Researcher: This site on triosephosphate isomerase from Thermoplasmatales mixes charged and hydrophobic residues across helices and loops. A binder must cover the greasy parts while compensating polar groups for the water they lose.

The target is: MEPEIFINFKHYNNAVGTNSEKLLADFKSIKNQDSLYYCVAETDLYLQKSFPELHIYGQHVDSNGYGAFTGSVSMESLLDLGVKGSLLNHSEKRVDSSIIESIVKKSKELGFKIILCVENLDEAEKYSKLEPAYIAYEPPELIGGDISVSTARPEIIGQAAEICKGRTKLLVGAGVKTKEDVDTSMALGAAGVLIASGIIKNAKPINRLVSLMGNR

The starting 92-residue minibinder is: MSKELKRRIDEYLRSVPDREERRQAEALFAEFRERAAGVEDLNELANIYFLVVLGYFKEKKISLSLAVEILRVFWPGDEEAIDFYEGFLARQ

A model of the two together, with the target as the first chain:
């Protein structure tokens, strides 16, 4: 079973503007793009037209359609570019729950894929009921630094996966550094991972991405 | 891997009364040591440990009860985690 890998470009200097295009050109050399998704800055979404073979996704989307909505990113405008999905509710850009519900409902009507970010199991339980295409879960226990042997707890991934089962696909968004981290997430029921600096800030981002795919 | 984990593994292996189960656990820990060589990150160690136990259980190289005992070596006293793992493995 091949992991789905979502790369969040965020707004890093080496991953926006002309540098985003260079990075996408490098990633394009990877032969199997079916399970790779590139979540680029809003200013770079037009690059989907330049890279039709890549899955270019947004980092945020608004609930409005076309109209008098200065400063908005609508699903309709993304679909017009060929962009078929977006992150939503990332910790760096939280969204009110009523707005999340409206966006997820609209996304299902339009065939647009929402990757809904959550920070704990209560949010995973609450939002899995909306049946977004994905929930991206970033449990604090998977973030390294102060964990003793007795507190390293991959079973938390399994708990999130049970919550998502039959409703949405789980992505693990924290603590993923190695192929073994990806393999554990998959074994516990995740569909894949959401990664940012671990790939984008690496000295050789393409080599890093390939190492997580497990393909040789 | 920490000196504490190494000591717990050695102690556990000496405590296993059944000769065949001890041999199975010894093989499992040999594979863990090989895959964990040079690994310093505790989350990565935990992931490797779980994957090795899961692999041995799925390949029927260890029983459910032995798998749970071995998981408890890494997570002593964490009954919530062990209860989860026991249920998870039983559904495999």

What does binder mutation Asn43Phe do?

Modeller: Every structure and binding effect here is a computed prediction, not a measurement. The start has no reliable placement, so Asn43, in helix 3, has no assignable contacts. The mutant ranks lower and is also unplaced, leaving the drop unexplained. The start remains the working design.

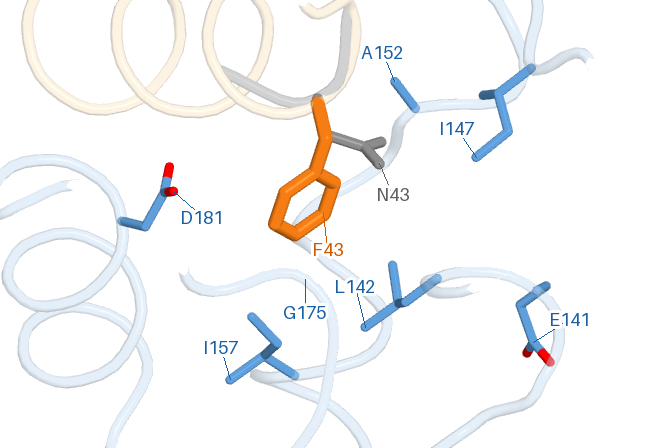
Asn43Phe near target Leu142, Ile147 and Ala152, with the old side chain gray, the new one orange and target residues blue. Throughout, dashed lines are the polar contacts of just the one model drawn; the text counts only contacts that most of the models share.

Researcher: And Phe84Trp, in helix 5?

Modeller: Phe84 likewise has no defined partners. This design ranks higher and becomes the working design. Trp84 lies against target Glu155, Gly158, Gln159, Glu162 and Leu188, hydrogen bonding to Glu162. The indole's broader face and NH donor probably anchor the binder.

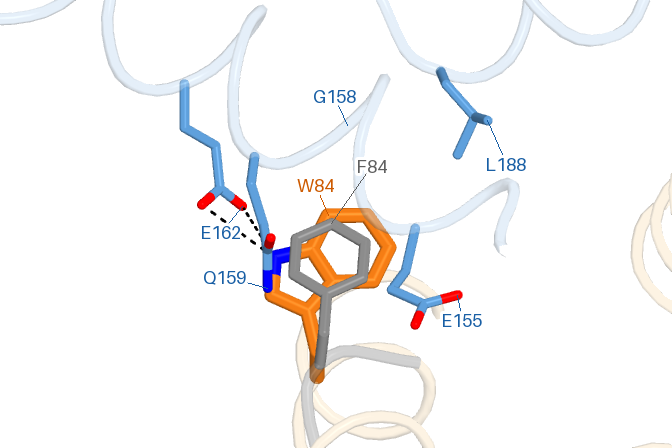
Phe84Trp with target Glu155, Gly158, Gln159, Glu162 and Leu188.

Researcher: What about Ala46Leu+Asn47His, in helix 3?

Modeller: Ala46 touches target Ala152 and Pro154, while Asn47 hydrogen bonds to Asp181 and, through its backbone, Thr184. The pair scores below the working design and cannot be placed confidently. Crowding is plausible, but either mutation could be responsible.

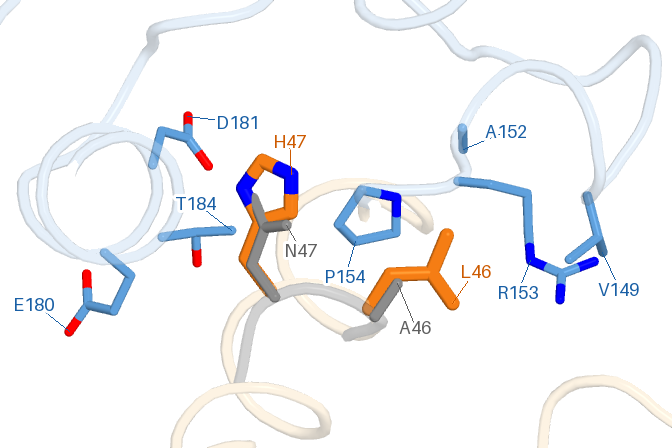
Ala46Leu+Asn47His with target Ala152, Pro154, Asp181 and Thr184.

Researcher: How does Glu44Ser+Lys60Arg fare?

Modeller: Glu44, in helix 3, holds its negative charge near target Asp181; loop residue Lys60 has no consistent partner. Predicted affinity is higher, and both mutations are kept. Ser44 hydrogen bonds to Asp181, and binder Asp41 now meets target Lys177. Arg60 makes no lasting contact, so trading repulsion for a bond seems the likelier cause, though it is not isolated.

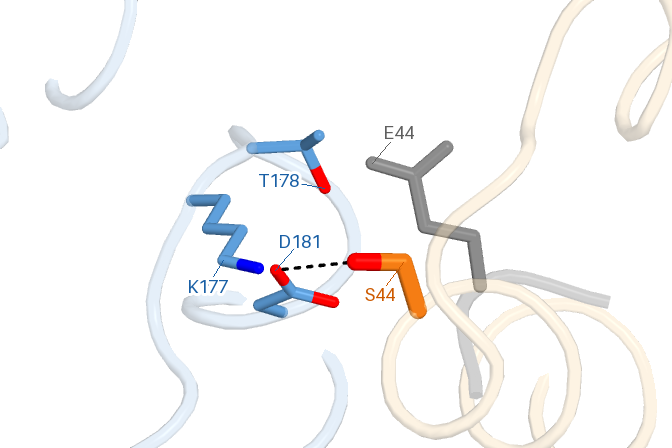
Glu44Ser with target Lys177, Thr178 and Asp181.

Researcher: And Leu42Ser+Asn43Leu, in helix 3?

Modeller: Leu42 rests on target Ile147, Ser148 and Val149, while Asn43 only grazes Leu142, Ile147, Ala152, Arg153 and Asp181. The design ranks about level and is not kept. Ser42 touches Val149 and hydrogen bonds to the Ile147 backbone; Leu43 meets Leu142, Ala152 and Gly175. Gains and losses may cancel.

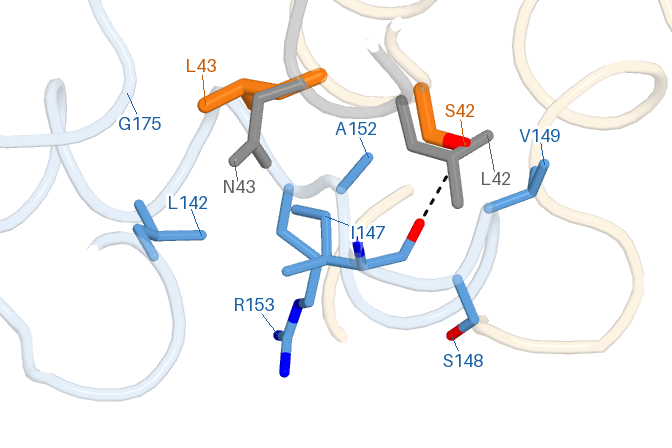
Leu42Ser+Asn43Leu with target Leu142, Ile147, Val149 and Ala152.

Researcher: What happens with Asn43Tyr+Asn47Ser?

Modeller: Asn43 still has only glancing contacts, and Asn47 bonds to target Asp181 and Thr184. This scores above the working design and replaces it. Tyr43 fits against target Leu142, Ala152, Pro154, Gly175 and Asp181. Ser47 preserves both bonds and also touches Glu180. Binder Arg8 and the Phe74 backbone gain hydrogen bonds to target Ser150, although Asp41 nears the like-charged Asp181 and Leu42 leaves Ser148. The ring may fill underused space, but the credit belongs to the pair.

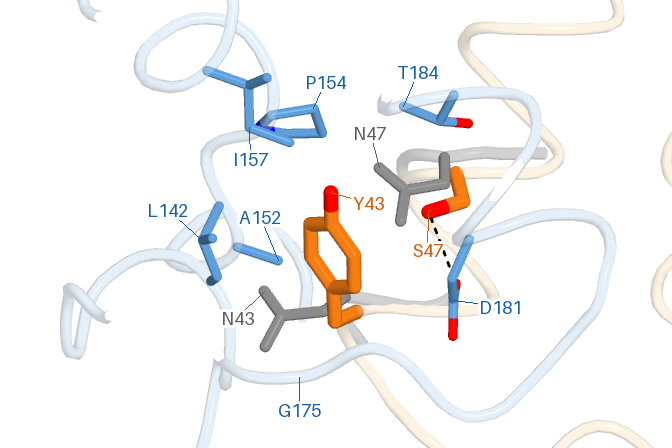
Asn43Tyr+Asn47Ser with target Leu142, Pro154, Gly175, Asp181 and Thr184.

Researcher: What about the loop mutation Pro76Thr?

Modeller: Pro76 just brushes target Ser150. The design ranks lower. Thr76 has no steady partner, Arg8 loses its Ser150 bond and Tyr43 leaves target Ala152, while Leu42 gains Ser148 and Ala152. Proline's rigidity may help shape this loop.

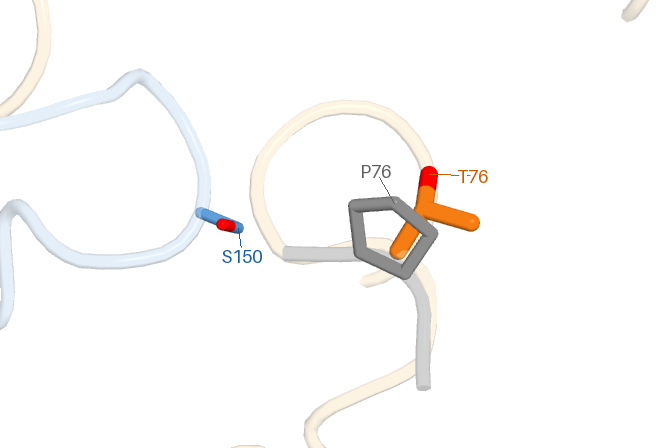
Pro76Thr with target Ser150.

Researcher: And Leu42Arg+Phe74Met?

Modeller: Leu42 touches target Gly144 and Val149. Phe74, in helix 4, covers Val149 and bonds to Ser150 through its backbone. Predicted affinity is lower. Arg42 reaches Ser148 and Val149, but Met74 merely skims Val149 and Ser150. The Arg8 bond goes, as does Tyr43's contact with target Pro154. Lost aromatic packing may contribute.

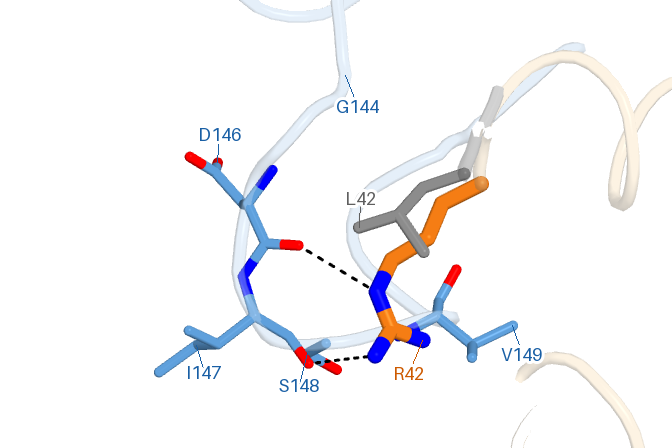
Leu42Arg with target Gly144, Ser148 and Val149.

Researcher: How about Leu42Phe+Leu45Ala?

Modeller: Leu42 sits on target Gly144 and Val149, and its helix neighbour Leu45 grazes Val149. This scores below the working design. Phe42 retains only Val149, Ala45 has no stable contact, and both bonds to target Ser150 disappear. The binder may sit differently against that loop.

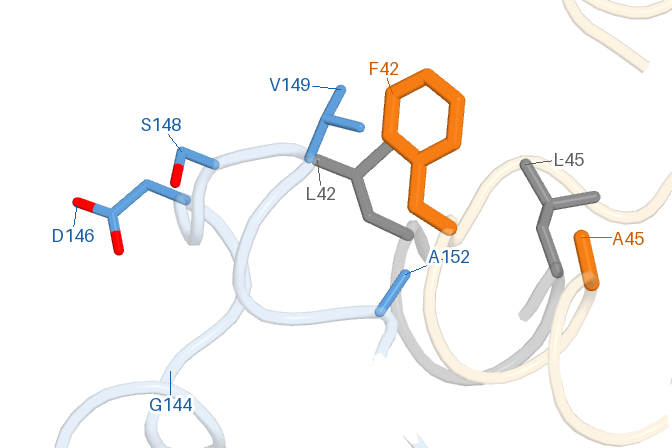
Leu42Phe+Leu45Ala with target Gly144, Ser148 and Val149.

Researcher: What does Tyr85Gln do in helix 5?

Modeller: Tyr85 leans on target Glu155, hydrogen bonding to its side chain and backbone. The design ranks far lower, with no dependable placement. Flexible glutamine probably cannot reproduce the ring's packing and the hydroxyl's reach.

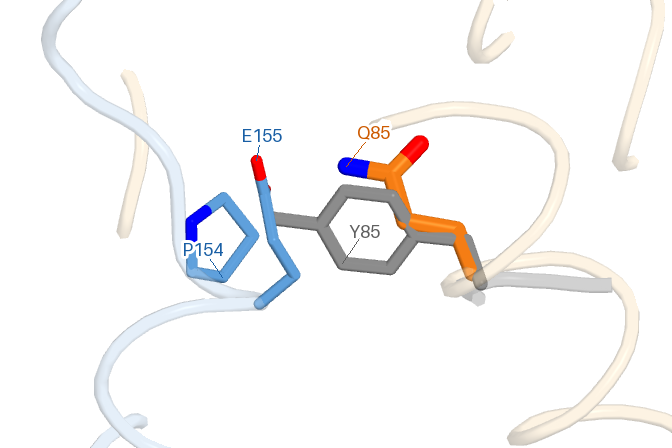
Tyr85Gln with target Pro154 and Glu155.

Researcher: And Ser44Asp+Phe50Tyr?

Modeller: Ser44 bonds to target Asp181, and Phe50, also in helix 3, covers Thr184 and Leu188. Predicted affinity is far lower. Asp44 puts negative charge beside Asp181, Tyr50 keeps only Leu188, and the Arg8 bond is lost. Repulsion would fit the earlier Glu44 result, though Tyr50 may share the blame.

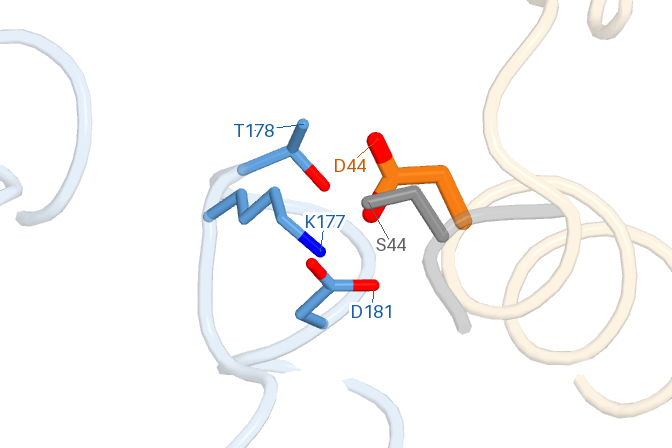
Ser44Asp with target Lys177, Thr178 and Asp181.

Researcher: What about Leu42Trp+Trp84Arg?

Modeller: Leu42 contacts target Gly144 and Val149; Trp84 spans the patch around Gly158, Glu162 and Leu188. This scores far below the working design, and its placement is uncertain. Despite nearby acids, arginine may be a poor substitute for the indole, but bulk at 42 could also hurt.

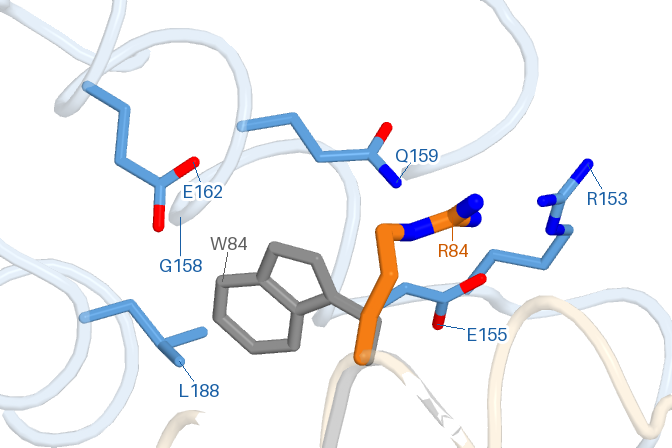
Trp84Arg, laid onto the earlier design's pose, with target Glu155, Gly158, Glu162 and Leu188.

Researcher: How does Ser44Gln+Tyr85Phe fare?

Modeller: Ser44 and Tyr85 hydrogen bond to target Asp181 and Glu155, respectively. The design ranks far lower. Gln44 touches Thr178 and Phe85 still rests on Glu155, but those bonds are gone, and binder Tyr43 and Ala46 lose target Pro154. The missing hydroxyls probably matter, in unknown proportions.

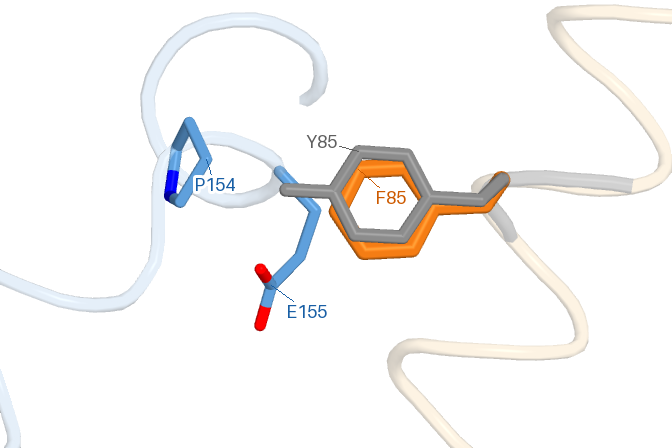
Tyr85Phe with target Pro154 and Glu155.

Researcher: And Ser47Ala?

Modeller: Ser47 contacts target Glu180, Asp181 and Thr184. Predicted affinity is lower. Ala47 retains the packing and backbone bond with Thr184 but loses Glu180 and the Asp181 bond, suggesting that the serine hydroxyl is useful here.

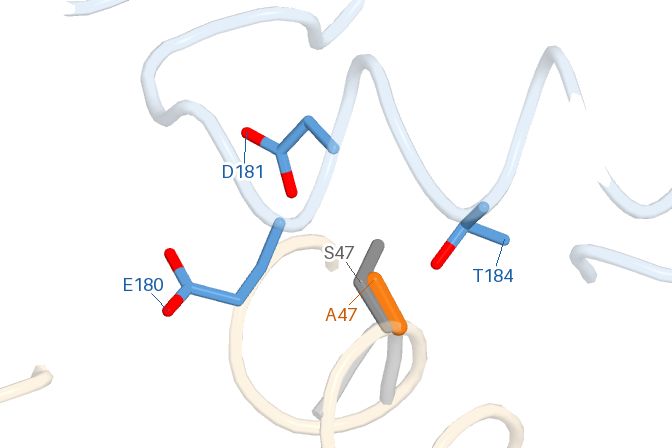
Ser47Ala with target Glu180, Asp181 and Thr184.

Researcher: What about Leu42Met?

Modeller: Leu42 lies against target Gly144 and Val149. This ranks higher and becomes the working design. Met42 touches only Val149. Binder Asp41 is no longer close to target Asp181, but the Arg8 bond and Tyr43's Pro154 contact also vanish. Eased repulsion might help; the contacts do not clearly explain the gain.

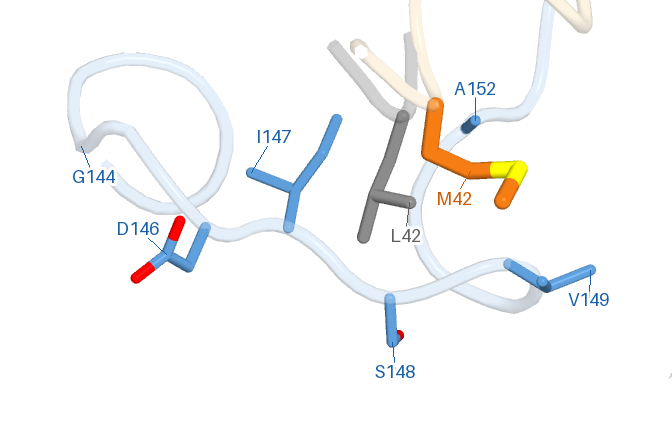
Leu42Met with target Gly144, Ser148 and Val149.

Researcher: And Tyr43Asn+Tyr85His?

Modeller: Tyr43 nestles against target Leu142, Ile147, Gly175 and Asp181, while Tyr85 bonds to Glu155. The pair scores far below the working design and has no reliable placement. Both shorter side chains probably fall short of their partners, though their effects cannot be separated.

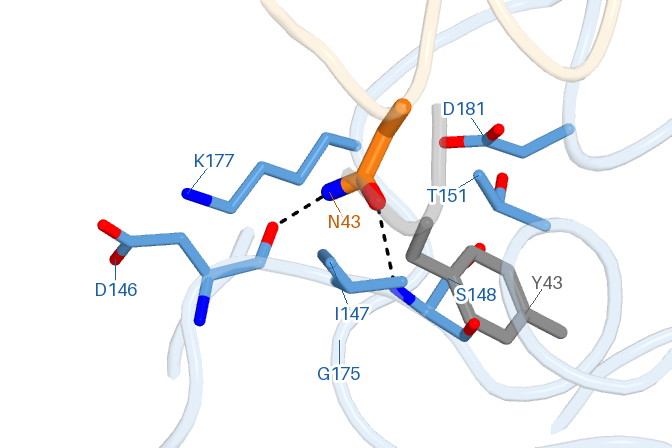
Tyr43Asn with target Ile147, Gly175 and Asp181.

Researcher: Which design is best overall?

Modeller: The one carrying Leu42Met+Asn43Tyr+Glu44Ser+Asn47Ser+Lys60Arg+Phe84Trp. It ranks far higher than the start and has a confidently predicted interface.

Its sequence is: MSKELKRRIDEYLRSVPDREERRQAEALFAEFRERAAGVEDMYSLASIYFLVVLGYFKERKISLSLAVEILRVFWPGDEEAIDWYEGFLARQ

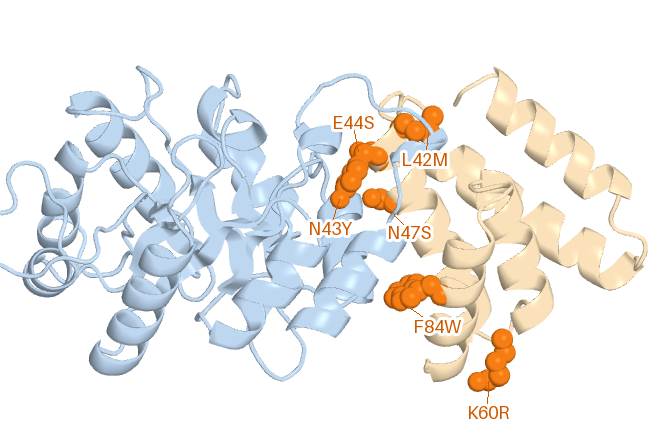
The final complex, with the target pale blue, the binder pale orange and side chains that differ from the start as orange spheres.

Researcher: What does this target want from a binder?

Modeller: In helix 5, the predictions favor aromatics that donate hydrogen bonds: Trp84 for target Glu162 and Tyr85 for Glu155, each supported by a single mutation. In helix 3, they favor small hydroxyl side chains at 44 and 47 facing target Asp181, and tyrosine at 43 beside Leu142 and Gly175. Support for Tyr43 and Ser44 comes from paired mutations, and a ring at 43 is no guarantee, since phenylalanine ranks lower in the starting design.

Binder Met42 and Phe74 cover target Val149, Ala46 fits against Ala152 and Pro154, and Phe50 covers Leu188. Binder Asp41, Asp78 and Arg91 form modelled salt bridges with target Lys177, Arg153 and Glu162, respectively, though no mutation tests them.

The predictions favor keeping Pro76 and avoiding the loss of the hydroxyl at 47 or the tyrosine at 85. Less directly, paired mutations argue against an acid at 44, enlarging 46 and 47 together, and arginine or aromatics at 42.